The target is an odorant-binding protein from aphids (Aphididae).

Target sequence: MALLIRPKTDGNDAIEEMKNTLYNICSTKYRITEVSKLKNNVKKSIISDDPTFKCFLKCCFDEMSLIDEDGIIDGDSMIQMTSDDDKLIAEQVIPNCIKTVKQDSCEAAFDFVSCVIKLNPSTAALLPL

Starting minibinder: MSKEEFYLRALREFIEAARELRRLAREGRGREAEKMYDRARRLLITVLWMMPNFPELTREAEPELEEAREIVEEFYERLARER

Structure prediction before any mutation:
């Protein structure tokens, strides 16, 4: 019973569960084996330009329906999903990193994350990574 | 739309998708069940991301939310066994 029924959810457990789910799905899809290292690097705002990592980023956004096949990112939904505490920062940063030109979606995800981190290194936590 | 209304809609849609998944699976409609599973899983990720912002709304929905999560988890485990 307890193994099939999750503990009562709260804010901290929910965010960690969300991240674990995304990382499991997307690391399996792109055959990434060092998941703990990947999580730690993203937490420190260390992003790799390796093509496989770029597609991992795209997968995370895609699982939340935040990027389409043309590489267009849904910044409005992303802002809607942020906490009230981070809304002003998200509204300042996210729109400045949105592009309207079609491009490869893995490259688009990488460029967006790189832009967010560059504008405000403390805002990587606003992303579903 | 307010963030509260956005969350409540995502939560309602997740619960509805999970219930539909269970119905499709019980009717033996495997391909449709897998599509509904994908929809429910994506909605759950959004719900989990926003959940810390709305603890009271989450608590009010707790029985239905926990039921829906159990449905999705059971289906995932079934898919994993079939691989």
């Amino acid at each position: 019973m307890a193994l099939l029924i999750r503990p009562k959810t709260d804010g901290n457990d929910a965010i960690e569960e969300m991240k674990n789910t995304l990382y499991n799905i997307c690391s399996t899809k792109y055959r990434i084996t060092e998941v703990s290292k990947l999580k730690n690097n993203v937490k420190k705002s260390i992003i790799s330009d390796d093509p496989t990592f770029k597609c991992f980023l795209k997968c995370c956004f895609d699982e939340m329906s935040l990027i389409d096949e043309d590489g267009i990112i849904d910044g409005d939904s992303m802002i809607q999903m942020t906490s009230d505490d981070d809304k002003l920062i998200a509204e300042q940063v996210i729109p400045n990193c949105i592009k309207t030109v079609k491009q490869d979606s893995c490259e688009a995800a990488f460029d967006f994350v790189s832009c967010v981190i560059k504008l405000n290194p403390s805002t990587a936590a606003l992303l579903p990574l | 739309m307010s963030k509260e209304e956005f969350y409540l809609r995502a939560l309602r849609e997740f619960i509805e998708a999970a219930r539909e998944l269970r119905r499709l699976a019980r009717e033996g409609r495997g391909r449709e069940a897998e599509k509904m599973y994908d929809r429910a899983r994506r909605l759950l990720i959004t719900v989990l991301w926003m959940m810390p912002n709305f603890p009271e709304l989450t608590r009010e929905a707790e029985p239905e939310l926990e039921e829906a999560r159990e449905i999705v988890e059971e289906f995932y485990e079934r898919l994993a066994r079939e691989r």

The structures and effects described here come from prediction rather than measurement, and real binding may differ.

We begin with K3R+A80E. The binder's K3, in helix 1, hydrogen-bonds to target I79 and T82 and leans against K87, while its A80, in helix 3, makes no lasting contact. Were the binder to take on this pair, the predicted result would be better binding, so it becomes the incumbent, our best design so far. R3 hydrogen-bonds to the backbone of target Q80 and T82 and forms a salt bridge with D84. Since E80 stays off the target, the arginine is the likelier contributor, though this round cannot separate them.

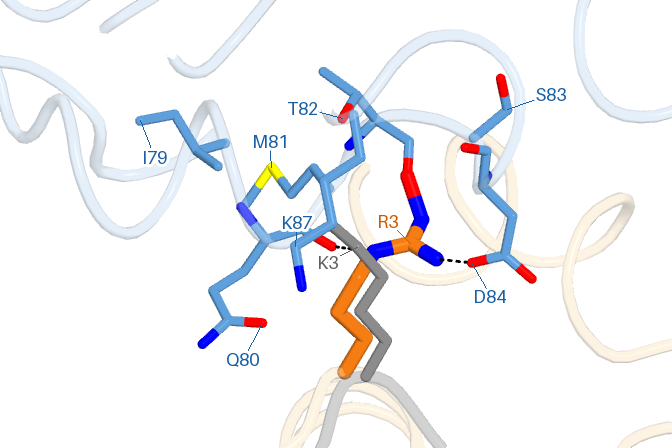
K3R beside target Q80, T82, D84 and K87, with the old side chain gray, the new one orange and target residues blue. Here and below, any dashes link polar atoms that lie close in one sampled model; the discussion ignores those that don't recur across predictions.

Next comes M50Y+P52S, in helix 2, where M50 rests on target M81 and P52 on G11 and I15. The predicted effect on target engagement is a reduction. Y50 still meets M81, but S52 only grazes its neighbors, and the binder shifts. Losing proline's rigid, nonpolar ring may loosen the fit, or the bulkier tyrosine may displace it.

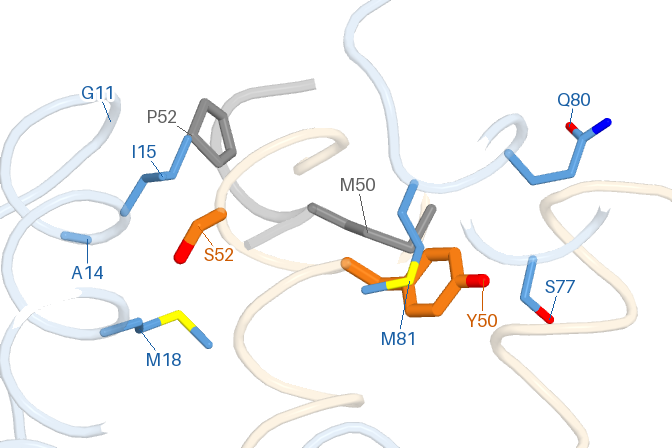
P52S and M50Y with target G11, I15 and M81.

In T46L+N53H, both in helix 2, the original threonine touches target M81 and the asparagine touches S83. If this pair is tested, it should come out far behind the incumbent. No reliable binding arrangement emerges, so we have no contacts to explain why.

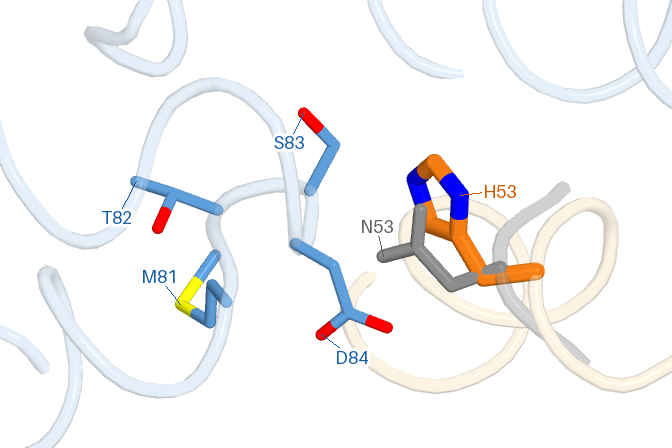
N53H near target M81, T82, S83 and D84.

Consider R41H+R69Y. R41, in helix 2, lies against target I25 and forms a salt bridge with E63; R69, in helix 3, pairs with target E17 but sits near the positive R6. Predicted binding falls sharply. Y69 finds target L4, R6 and P7, while H41 makes only glancing contact. Both salt bridges vanish, as does binder R42's to E63, suggesting that the new contacts poorly replace charge pairing.

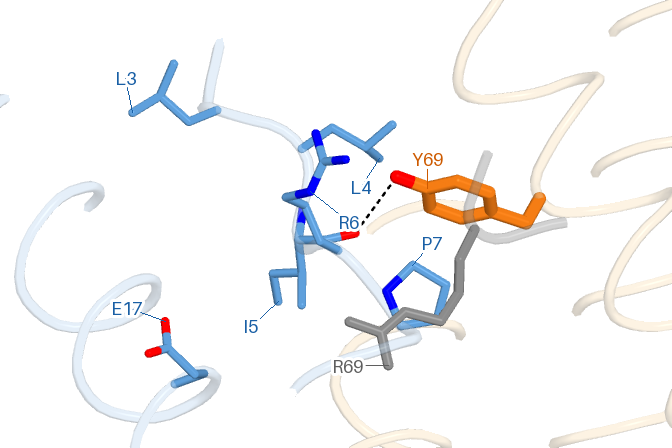
R69Y among target L4, I5, R6, P7 and E17.

Now I45S, in helix 2, where isoleucine sits against target M18, T21, L22 and M64. Predicted affinity after this substitution stands above the incumbent's, and we carry it forward. Serine keeps only M64, while binder W49 gains target L126. Shedding hydrophobic contact usually costs something, so perhaps the branched isoleucine fits awkwardly here; the contacts alone do not settle it.

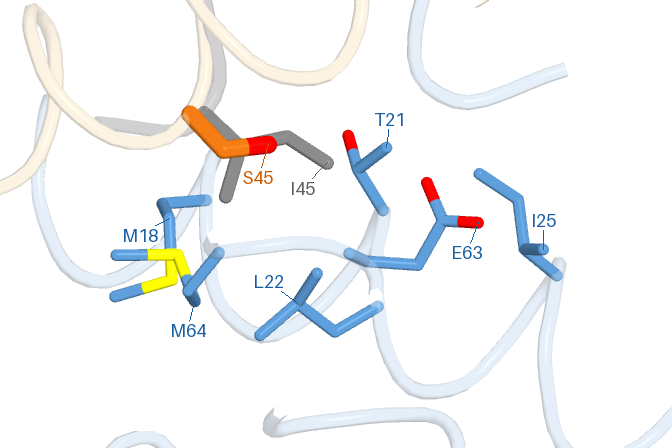
I45S facing target M18, T21, L22 and M64.

R78E changes a helix 3 residue with no persistent target contact. Following this substitution, the target is expected to be bound about as well as by the incumbent, which stays. Glutamate also makes no contact, which probably explains why the charge reversal matters so little.

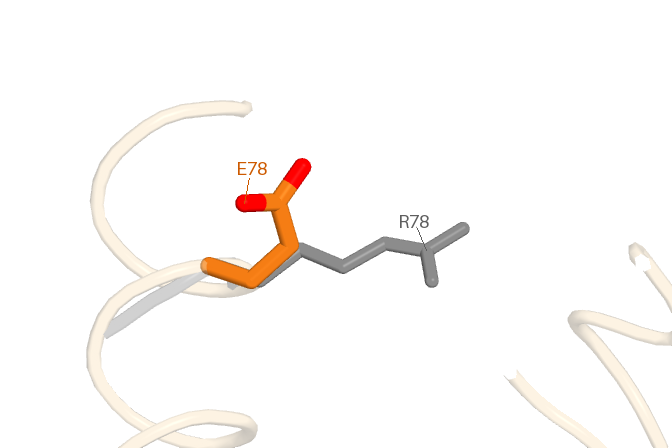
R78E, with no target residue close enough to draw.

With R3N+F6S we return to helix 1. R3 bridges to target D84, and F6 lies across S77, Q80 and M81. Were the binder to adopt both, we would predict a loss of binding. N3 merely brushes the surface, and S6 hydrogen-bonds to Q80. The shorter side chains give up a salt bridge and an aromatic contact, and either could matter.

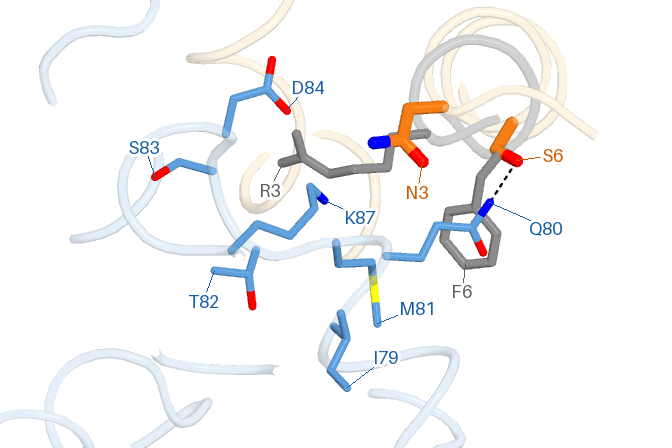
R3N and F6S near target Q80, M81, D84 and K87.

F6I changes only the phenylalanine covering target S77, Q80 and M81. Its modelled effect is weaker engagement than the incumbent's. Isoleucine retains just Q80, and binder W49 loses target L126 and L127. Hydrophobicity alone seems insufficient; the ring's breadth probably counts.

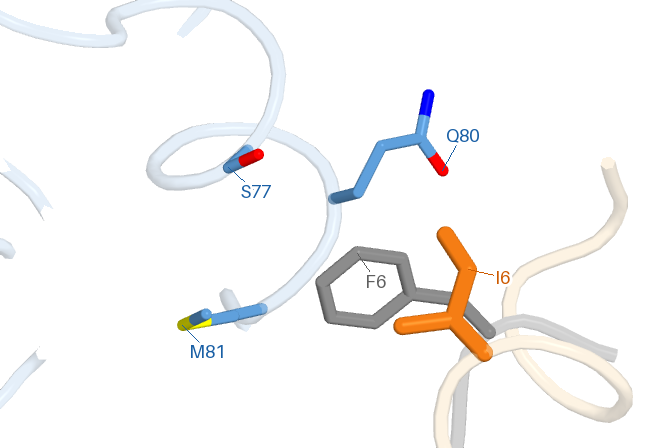
F6I opposite target S77, Q80 and M81.

R42H replaces a helix 2 arginine that forms salt bridges with target D62 and E63 and hydrogen-bonds to D62's backbone. If tested, it should trail the incumbent. Histidine touches E63 and hydrogen-bonds to target S65, but the salt bridges are gone. Shorter and mostly neutral, it presumably suits this acidic patch less well.

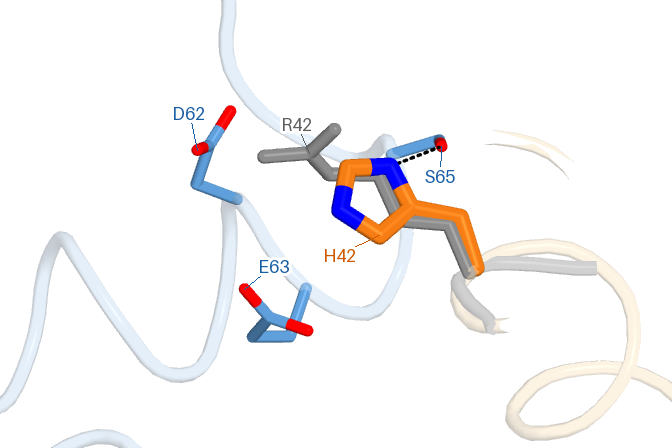
R42H beside target D62, E63 and S65.

Take S45D+E66D. S45 touches target M64, and E66, in helix 3, pairs with target R6. This combination is predicted to worsen binding greatly, and no dependable complex emerges. A carboxylate among nonpolar residues and near target E63 is a plausible cause, though shortening residue 66 may contribute.

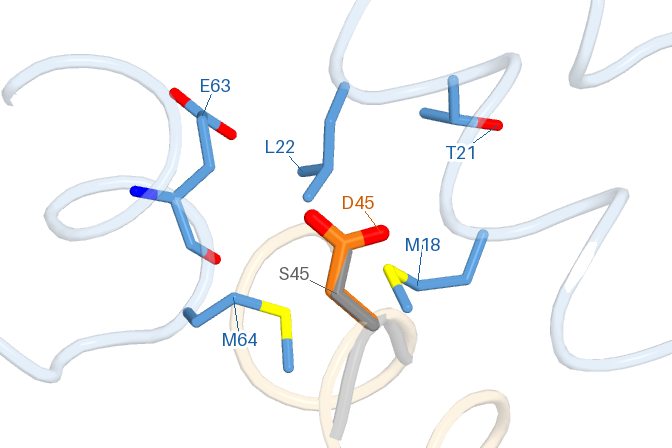
S45D laid onto the earlier design's pose, near target M18, L22, E63 and M64.

R41E+R42V alters the neighboring arginines that pair with target D62 and E63. Computed affinity afterward stands far below the incumbent's. The binder's placement is too uncertain to read contacts from, but removing both positive charges and adding a negative one would likely disfavor this acidic site.

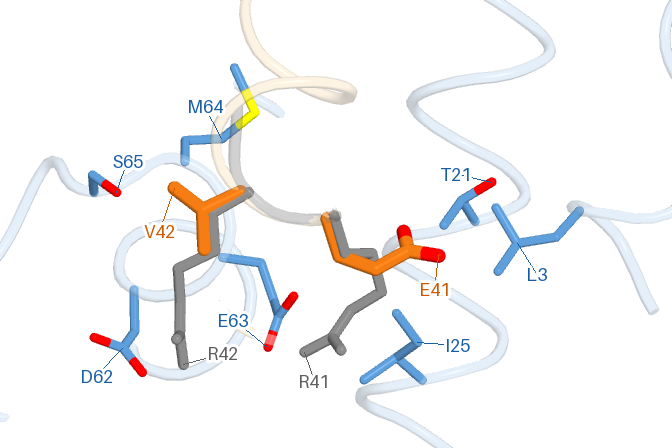
R41E and R42V laid onto the earlier design's pose, near target I25, D62 and E63.

In S45L+R83Q, the serine touches only target M64, and R83, at the binder's C-terminus, has no stable contact. Following these substitutions, the target is predicted to be bound better, and this becomes the incumbent. L45 reaches target M18, T21, E63 and M64, while Q83 stays clear, so leucine is the probable contributor. Because it branches farther from the backbone and favors helices, it may fill this site more comfortably than isoleucine.

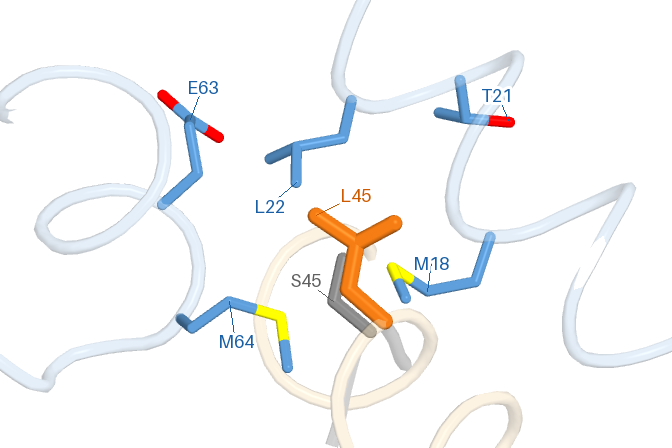
S45L amid target M18, T21, E63 and M64.

M1Y changes the binder's first residue, whose backbone hydrogen-bonds to target Q80. Were the binder to take it on, predicted binding would be essentially unchanged, so the incumbent stays. Tyrosine keeps that bond, which does not directly involve the side chain.

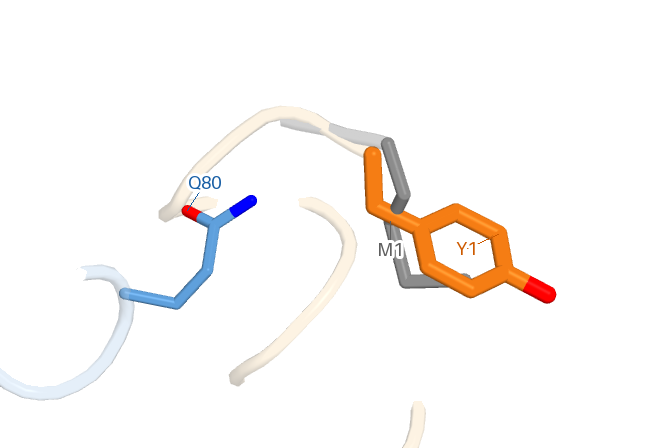
M1Y next to target Q80.

Next is R3K+R41E. R3 pairs with target D84, and R41 with target E63. The predicted effect on engagement is a large reduction. K3 resumes hydrogen bonding to I79 and T82 but misses D84, and E41 puts a negative charge beside E63. Lost salt bridges and added repulsion probably combine.

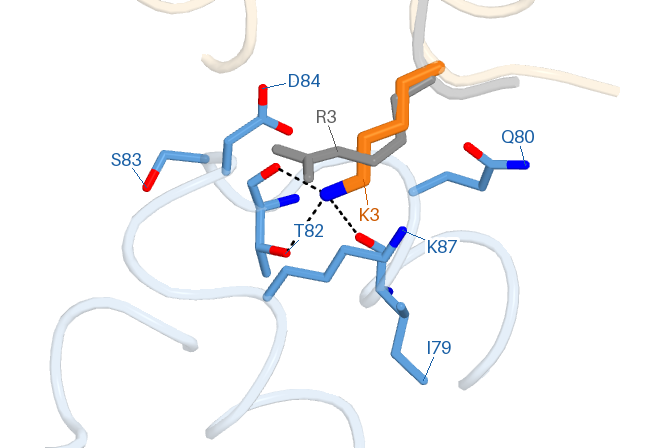
R3K with target I79, T82, D84 and K87.

E66P replaces a helix 3 glutamate that, in this incumbent, only skims target T9. If tested, it should come out level, and we keep the incumbent. Proline makes no sustained contact. The position appears peripheral, although proline can destabilize a real helix.

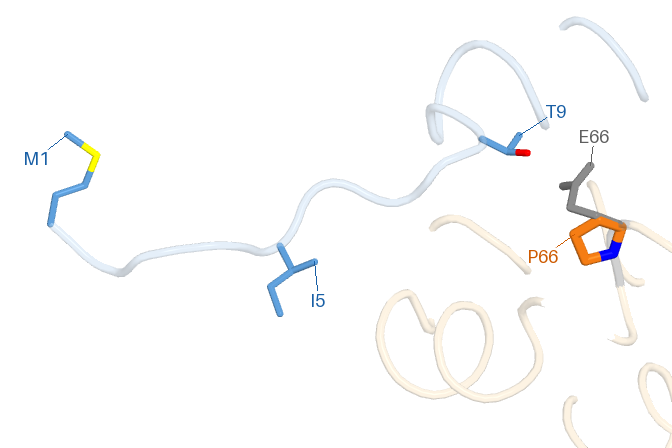
E66P near target M1, I5 and T9.

Consider R42D+E62A. R42 pairs with target D62 and E63, while the binder's E62, in helix 3, grazes target T9. Predicted binding worsens. D42 touches target M64 and hydrogen-bonds to S65, and A62 has no lasting contact. As with histidine, a bond to S65 seems not to repay the missing salt bridges.

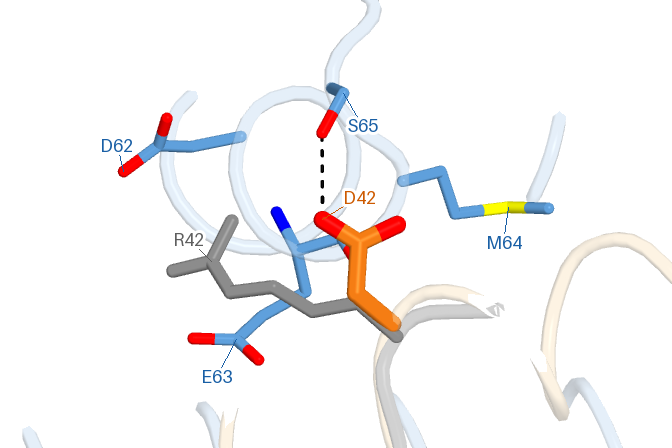
R42D beside target D62, E63, M64 and S65.

In M1N+M51R, the binder's M1 bonds through its backbone to target Q80, and M51, in helix 2, rests on target A14. Predicted affinity lands far below the incumbent's. Neither new residue holds a contact; binder L45 also loses target M64, and L48 loses A14 and E17. Arginine may suit this small nonpolar spot poorly, but the blame cannot be apportioned.

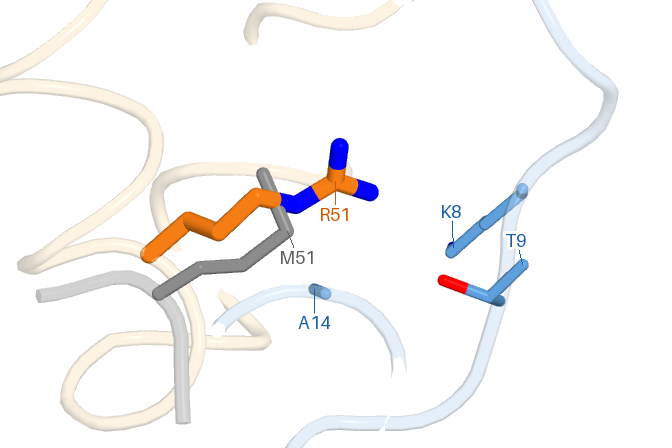
M51R near target K8, T9 and A14.

L48Y+N53S changes helix 2 residues lying against target A14, E17 and M18, and against target S83, respectively. Following this pair, the target is expected to be bound less well. Y48 keeps M18 but extends toward target L4 through P7, S53 loses contact, and binder R42 loses its bridge to E63. The larger ring may unseat the helix, though the serine could also matter.

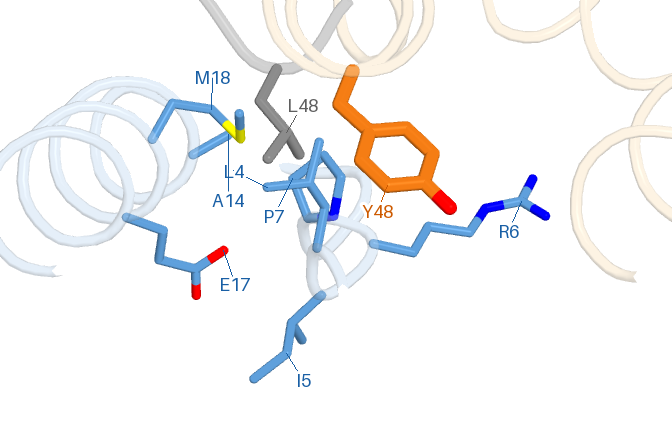
L48Y among target L4 through P7, A14, E17 and M18.

R41P+M51Y replaces the arginine at target I25 and E63 and the methionine at target A14. Were the binder to take on both, we would predict a severe loss of binding. Y51 keeps A14 and hydrogen-bonds to target T9's backbone, but P41 makes almost no contact, and binder L48 leaves target A14, E17 and M18. Proline removes the salt bridge and may distort helix 2.

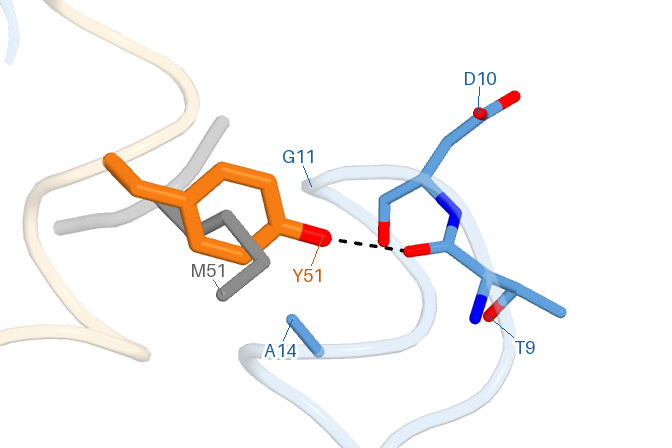
M51Y with target T9, D10, G11 and A14.

The best design overall comes from the S45L+R83Q round. Relative to the start it carries K3R+I45L+A80E+R83Q, and it is predicted to bind far better, with a confidently modelled interface.

Final sequence: MSREEFYLRALREFIEAARELRRLAREGRGREAEKMYDRARRLLLTVLWMMPNFPELTREAEPELEEAREIVEEFYERLEREQ

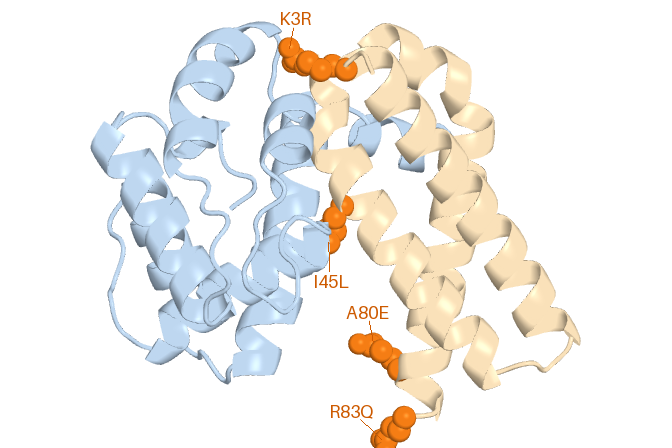
The final complex, with the target pale blue, the binder pale orange and side chains that differ from the start as orange spheres.

So what does this target want? The predictions favor a largely nonpolar face on binder helix 2. L45 meets target M18 and M64, L48 and M51 meet A14, P52 meets G11 and I15, and T46 and M50 meet M81. Binder W49 nestles among target I15, M18, M64, M81, L127 and P128, though no round tests it. At position 45, serine outranks isoleucine, and the best design has leucine.

Around that core, the predictions favor arginines: at binder 41 and 42 for target D62 and E63, at 3 for D84, and at 69 for E17. Position 6 prefers phenylalanine against target Q80 and M81, while positions 1, 66 and 78 each tolerate a substitution.

They disfavor replacing those arginines, shrinking F6, putting acids at 41, 42 or 45, and adding bulk along helix 2 at 46, 48, 50 or 51. Most of those warnings come from paired substitutions; the cleanest evidence is for keeping F6 and R42.